# Nanobody edits against an Escherichia coli DUF1796 family protein

The target was a DUF1796 family putative cysteine peptidase from Escherichia coli.

Target sequence: MSSKLLLPANEYDFIASIGKKCQPAGRLKRMGFRTSSGPFDWFASQKLPEVTKIIQKGCDHLFLPENIKINGRFKNCIDITDTATGFRSIHDILIDDYEKQGIEVCLFNMMKKIKARRKRFIEKINESERVLLVRLNAERDAVYKLRSVLDKKFPTTKIDLLIFKERKGEDLCNIDFDMPDTT

Starting nanobody (VHH), numbered sequentially: QVQLVESGGGLVQAGGSLRLSCAASGRTESIYTMGWFRQAPGKERDIVAAINTKNGRTYYADSVKGRFTISRDNAKNTVYLQMNSLKPEDTAVYYCNAKLDFGEEGEDDESWGQGTQVTVSS

Modelled complex:
Amino acid sequence: MSSKLLLPANEYDFIASIGKKCQPAGRLKRMGFRTSSGPFDWFASQKLPEVTKIIQKGCDHLFLPENIKINGRFKNCIDITDTATGFRSIHDILIDDYEKQGIEVCLFNMMKKIKARRKRFIEKINESERVLLVRLNAERDAVYKLRSVLDKKFPTTKIDLLIFKERKGEDLCNIDFDMPDTT
Amino acid sequence: QVQLVESGGGLVQAGGSLRLSCAASGRTESIYTMGWFRQAPGKERDIVAAINTKNGRTYYADSVKGRFTISRDNAKNTVYLQMNSLKPEDTAVYYCNAKLDFGEEGEDDESWGQGTQVTVSS
């Protein structure tokens, strides 16, 4: 981890996590990088193809009330899964709000925030010269698909991908860099 | 919805120049990139050049670097492709393209013009 993390953080205008779960954002903070909250940082149980779809097409299909499974509680929030996409939210809906307002109002307010985060994420990529996107675990084909979508959608931004791989009991993982100039 | 209208194609001798224009209308606030693609008969549509509509950053395919210049006018919503030192290999239908972000599922994430023919004779 530490010796492999000599990435020149000041070469990137924007650094963000694209999942899985919140772990990539935490790893970046431990490495000393500044990151912005994106639409993927705090969702658990997400697959890279679904992340790619949200980048490509938006998020109006997420967390529709008819697809919600309430799993229980996590700290002061409710734990829910979107059964259509597999996305899981454990940090977004306060129990107090759920009890006072009901699930549909809470989802509407949550989705307003998620849509705003996605819009800002797309805007930050477009306004940046060089971007680093970081992911914990991904299938190779899904990474190639993501690479293709990013290149097509953002031809004027240089986007590097950093894929952490995590193995049981250690941080000694193969790291896939999609970076033309790594230090 | 965004509509794109191209102009400026035609026949030109090798070594000559053409300037393509593309005017965008409709929900143009949703556009974050405009560009040009080209398609020769029997080939796939390939990117030629792109310009970021917010900050002016450009991209060029290797095959046109130094010969083509993409630009955007002060009135906004119109992009140009100045094509210099044209070669027979540049012969293609050129399409204007806009990348869109409406944020809603089911809406197109890009818009295309009708295409304009560029023919470069030797």

All interfaces were computer-generated, and effects on binding were predicted from them rather than measured.

## 1. Y32→E/A50→L/N55→L

When introduced into the starting binder, Y32→E/A50→L/N55→L was predicted to impair binding severely. Binder Y32 had contacted target N126 and F154 and hydrogen-bonded to K153, while binder A50 met target P155 and binder N55 bonded to the target E127 backbone. The mutant could not be placed reliably, leaving its contacts unknown.

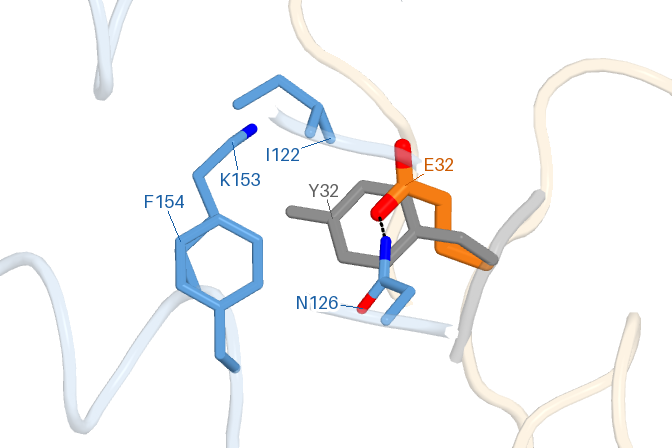
Y32→E near target I122, N126, K153 and F154, with the old side chain gray, the new one orange and target residues blue. These views use one predicted model apiece and draw its polar contacts as dashes; a bond that most other predictions lack is treated as absent in the text.

## 2. R57→Y/D109→T

Compared with the starting binder, R57→Y/D109→T showed a predicted gain in affinity and became the current lead. Binder Y57 lay against target S128 and E129 without arginine's hydrogen bond, and binder T109 made no stable contact. The pose shifted, adding hydrogen bonds from binder N52 and N55 and separating binder E104 from target D60. Relief of that charge repulsion may have helped.

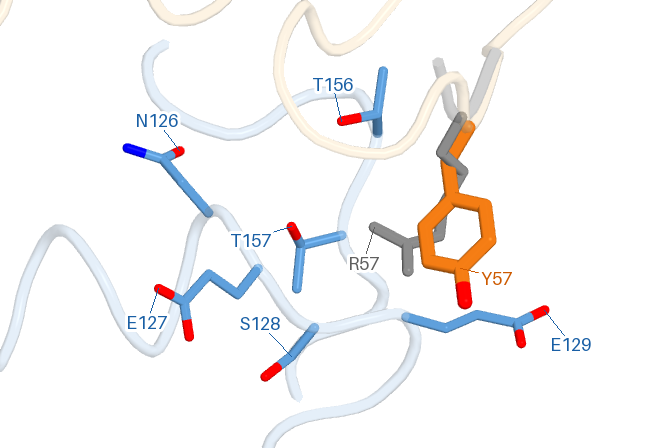
R57→Y beside target S128, E129 and T156.

## 3. Y32→T/Y57→R/D101→L

The Y32→T/Y57→R/D101→L mutant was expected to bind more tightly than the current lead, and replaced it. Binder L101 rested against target I122 and E123, whereas aspartate had only grazed the target. The restored R57 regained its bond to the target S128 backbone. These gains, including nonpolar contact with I122, plausibly outweighed the loss of tyrosine's bonds to target K153.

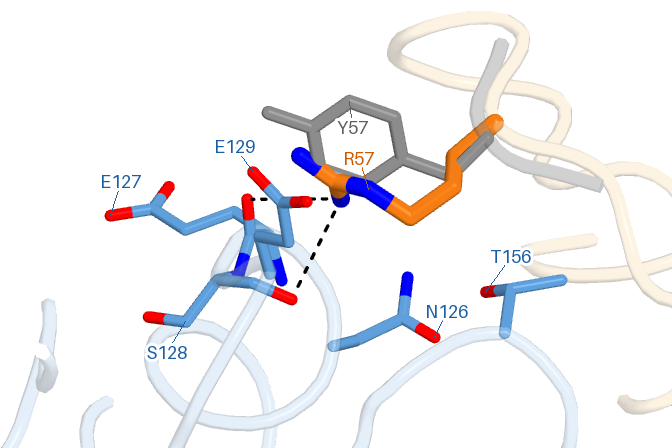
Y57→R beside target S128, E129 and T156.

## 4. A50→Y/G103→Y/D108→H

Introducing A50→Y/G103→Y/D108→H greatly impaired predicted binding, and no dependable pose emerged. Binder D108 had formed salt bridges with target R118 and K153 and a backbone hydrogen bond with target K57. Histidine lacks the negative charge suited to that basic patch, and either tyrosine may have crowded the interface.

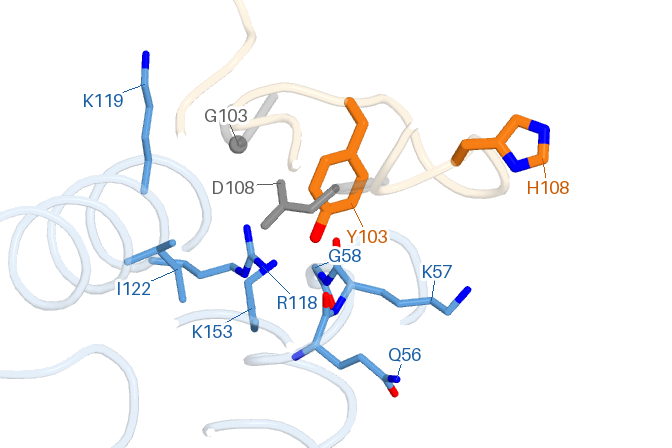
D108→H and G103→Y, laid onto the earlier pose, near target K57, R118, K119 and K153.

## 5. T32→V/T58→S/Y59→R

Relative to the current lead, T32→V/T58→S/Y59→R showed a large predicted loss of affinity. Binder V32 contacted target N126, and binder S58 had no lasting partner. Binder R59 bonded to the target T157 backbone but gave up tyrosine's contact with P155, suggesting that an aromatic ring suited this proline better.

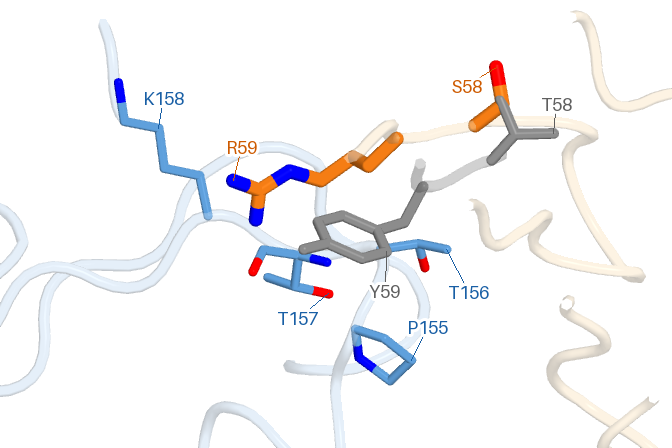
Y59→R and T58→S near target P155, T156 and T157.

## 6. A50→L/N55→K/Y59→S

The A50→L/N55→K/Y59→S mutant was modelled as binding far less tightly than the current lead. Binder L50 still met target P155, but binder S59 scarcely reached it and framework I47 lost contact. Binder K55 lacked asparagine's bond to the target E127 backbone. New hydrogen bonds elsewhere apparently did not compensate.

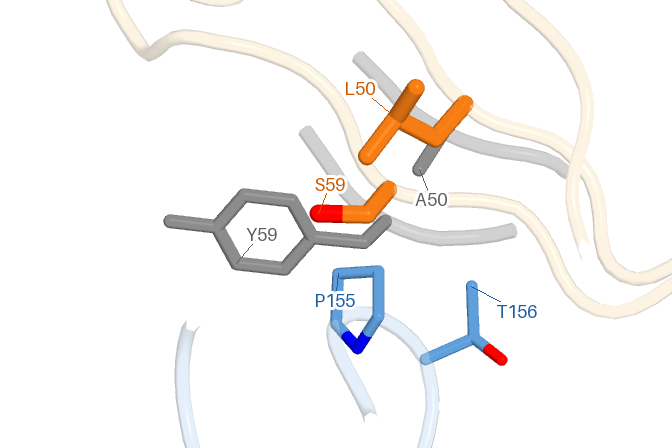
A50→L and Y59→S beside target P155 and T156.

## 7. A50→F/D108→N

In this binder, A50→F/D108→N was predicted to impair binding. Binder F50 retained contact with target P155, whereas binder N108 lost aspartate's interactions with target K57, R118 and K153. Because asparagine is similar in size but neutral, charge probably mattered, although the phenylalanine may also have contributed.

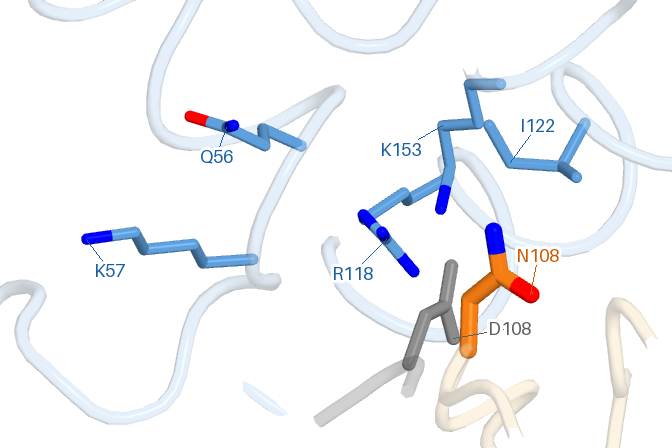
D108→N near target K57, R118 and K153.

## 8. A50→S/T58→I

Against the current lead, A50→S/T58→I showed a loss of computed affinity. Binder S50 still touched target P155, and binder I58, like threonine, only brushed target T156. The contacts did not explain the decline.

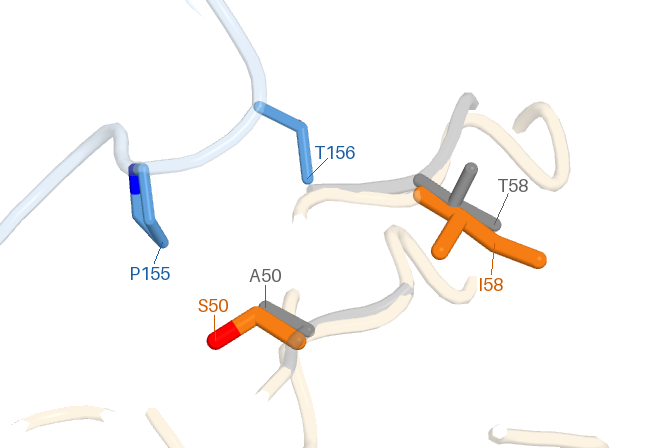
A50→S and T58→I near target P155 and T156.

## 9. A50→R/I51→N/K99→Y

The A50→R/I51→N/K99→Y mutant was expected to bind much more weakly than the current lead. Binder Y99 stayed against target K153 but lost lysine's bond to the K152 backbone, and binder N51 made no stable contact. Binder R50 placed a charged side chain beside nonpolar target P155, a possible mismatch, and binder I47 left that proline.

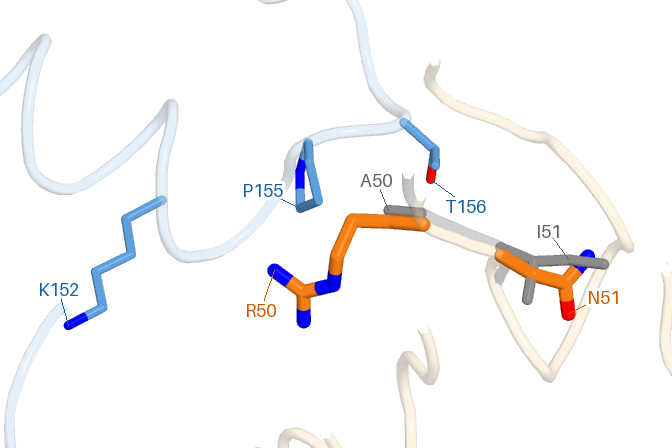
A50→R and I51→N near target K152, P155 and T156.

## 10. K54→G/T109→P

Adding K54→G/T109→P impaired modelled binding. Binder K54 had only grazed target N126, and neither new residue engaged the target. However, binder D108 lost its backbone bond and contact with target K57, perhaps because the adjacent proline constrained CDR3.

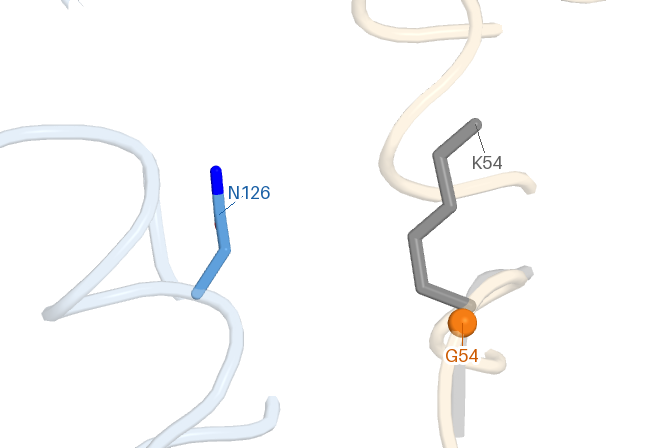
K54→G near target N126.

## 11. N52→M/G103→A

Compared with the current lead, N52→M/G103→A showed a steep predicted loss of affinity and gave no reliable pose. Binder N52 had contacted target T156 and bonded to the N126 backbone, a bond methionine's side chain cannot reproduce. Alanine may also have restricted CDR3 near target R118 and K119.

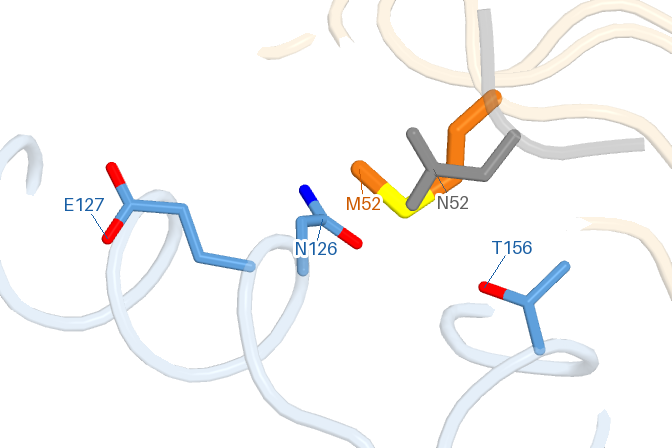
N52→M near target N126, E127 and T156.

## 12. T33→V/N52→G/E104→N

The T33→V/N52→G/E104→N mutant was predicted to bind more tightly than the current lead and was carried forward. Binder V33 kept the contact with target P155, now with a wholly nonpolar side chain. Binder N104 exchanged glutamate's packing for a hydrogen bond to the target A116 backbone.

Binder G52 gave up the bond to target N126, but binder T32 and K54 settled against that residue. Glycine may have let CDR2 sit closer, though no edit was tested alone.

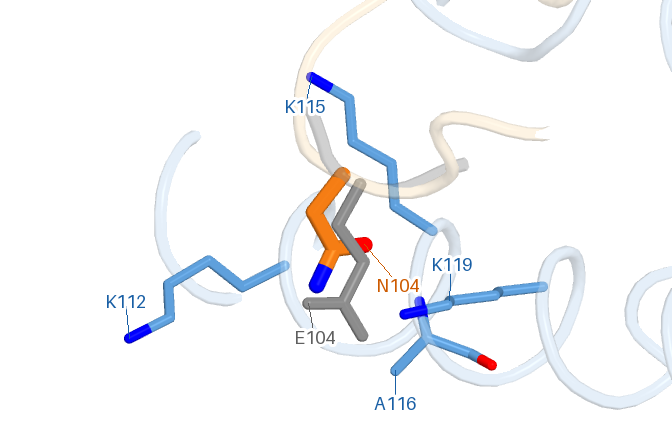
E104→N beside target K115, A116 and K119.

## 13. T32→F/G52→I

When introduced together, T32→F/G52→I sharply impaired predicted binding, and the pose became uncertain. Binder T32 had rested on target N126, and binder G52 had skimmed target T156. The bulkier replacements may not have fitted, although the starting binder had accommodated tyrosine at position 32.

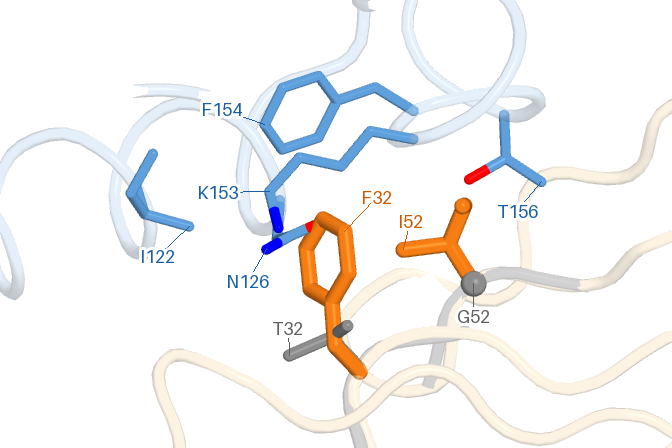
T32→F and G52→I, laid onto the earlier pose, near target N126, F154 and T156.

## 14. I51→L/K54→R/G106→K

Relative to the current lead, I51→L/K54→R/G106→K showed a large drop in computed affinity. Binder R54 gained a salt bridge with target E127 but left N126, while binder L51 and K106 made little or no contact. Binder N55 lost hydrogen bonds to target N126, T156 and T157, which probably outweighed the gains.

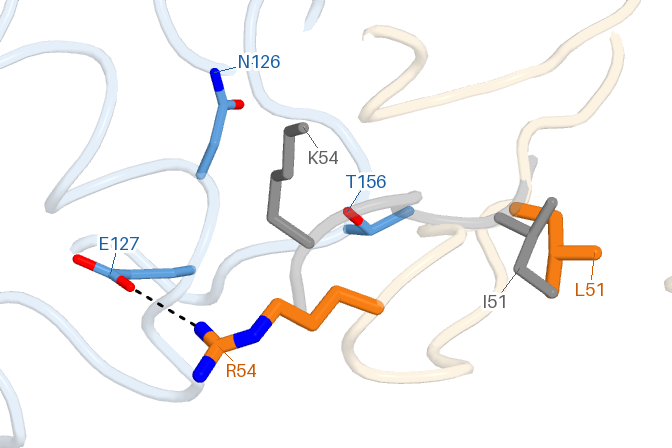
K54→R and I51→L near target N126, E127 and T156.

## 15. N55→S/G106→R/D108→L

The N55→S/G106→R/D108→L mutant was expected to bind far less tightly than the current lead and could not be positioned with confidence. Binder N55 had hydrogen-bonded to target N126, S128, T156 and T157, a network serine may be too short to span. Leucine could not preserve binder D108's salt bridges. Binder G106 had hardly contacted the target.

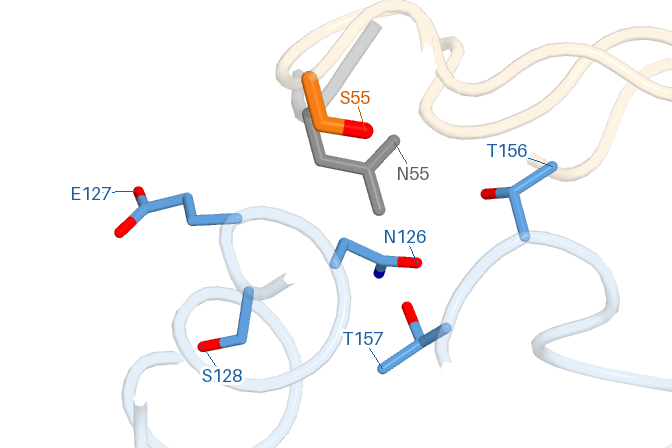
N55→S, laid onto the earlier pose, near target N126, S128, T156 and T157.

## 16. N55→M/N104→S/G106→E

Introducing N55→M/N104→S/G106→E was predicted to impair binding. Binder M55 kept contact with target E127 but none of asparagine's hydrogen bonds. Binder S104 met target K115 instead of bonding to A116, and binder E106 only skimmed target D60. The lost hydrogen bonds offered the likeliest explanation.

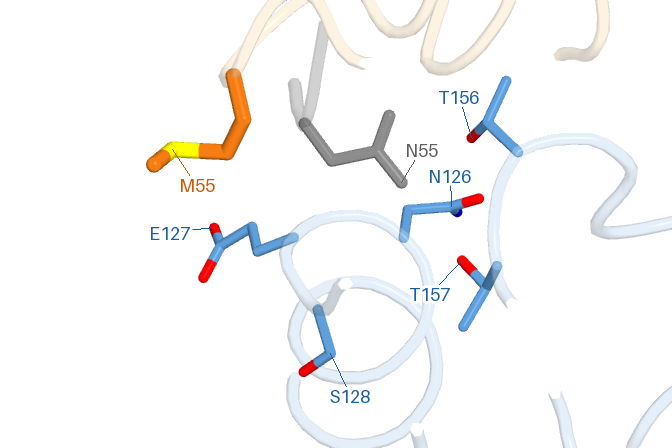
N55→M near target E127, S128, T156 and T157.

## Final design and target preferences

Mutant 12 was the best design, with far better predicted binding than the start and a confidently modelled interface. It carried Y32→T/T33→V/N52→G/D101→L/E104→N/D109→T.

Final sequence: QVQLVESGGGLVQAGGSLRLSCAASGRTESITVMGWFRQAPGKERDIVAAIGTKNGRTYYADSVKGRFTISRDNAKNTVYLQMNSLKPEDTAVYYCNAKLLFGNEGEDTESWGQGTQVTVSS

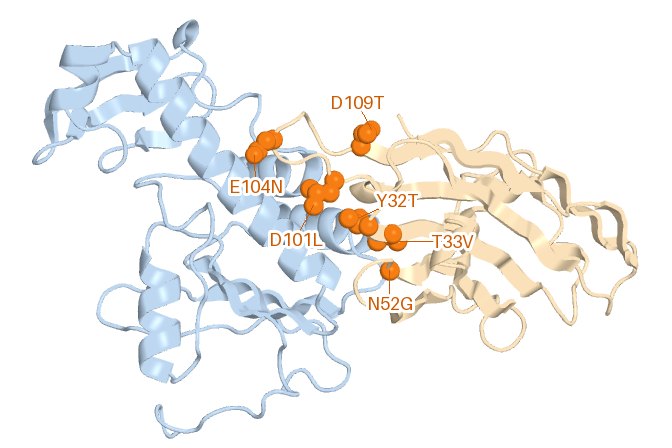
The final complex, with the target pale blue, the binder pale orange and side chains differing from the start as orange spheres.

Because edits came in groups, individual preferences remained inferences. The predictions favored surrounding target P155 with nonpolar binder V33 and I47, small A50 and aromatic Y59. Along target N126–E129 and T156–T157, they favored hydrogen-bonding binder N55, flanked by compact G52 and basic K54 and R57. In the binder's CDR3, they favored acidic D108 facing target R118 and K153, hydrophobic L101 against target I122, and K99 and N104 bonding to the target backbone.

The predictions disfavored combinations that enlarged binder A50, put a bulky hydrophobic residue at position 52, replaced N55 or Y59, removed the charge of D108 or placed proline directly after it.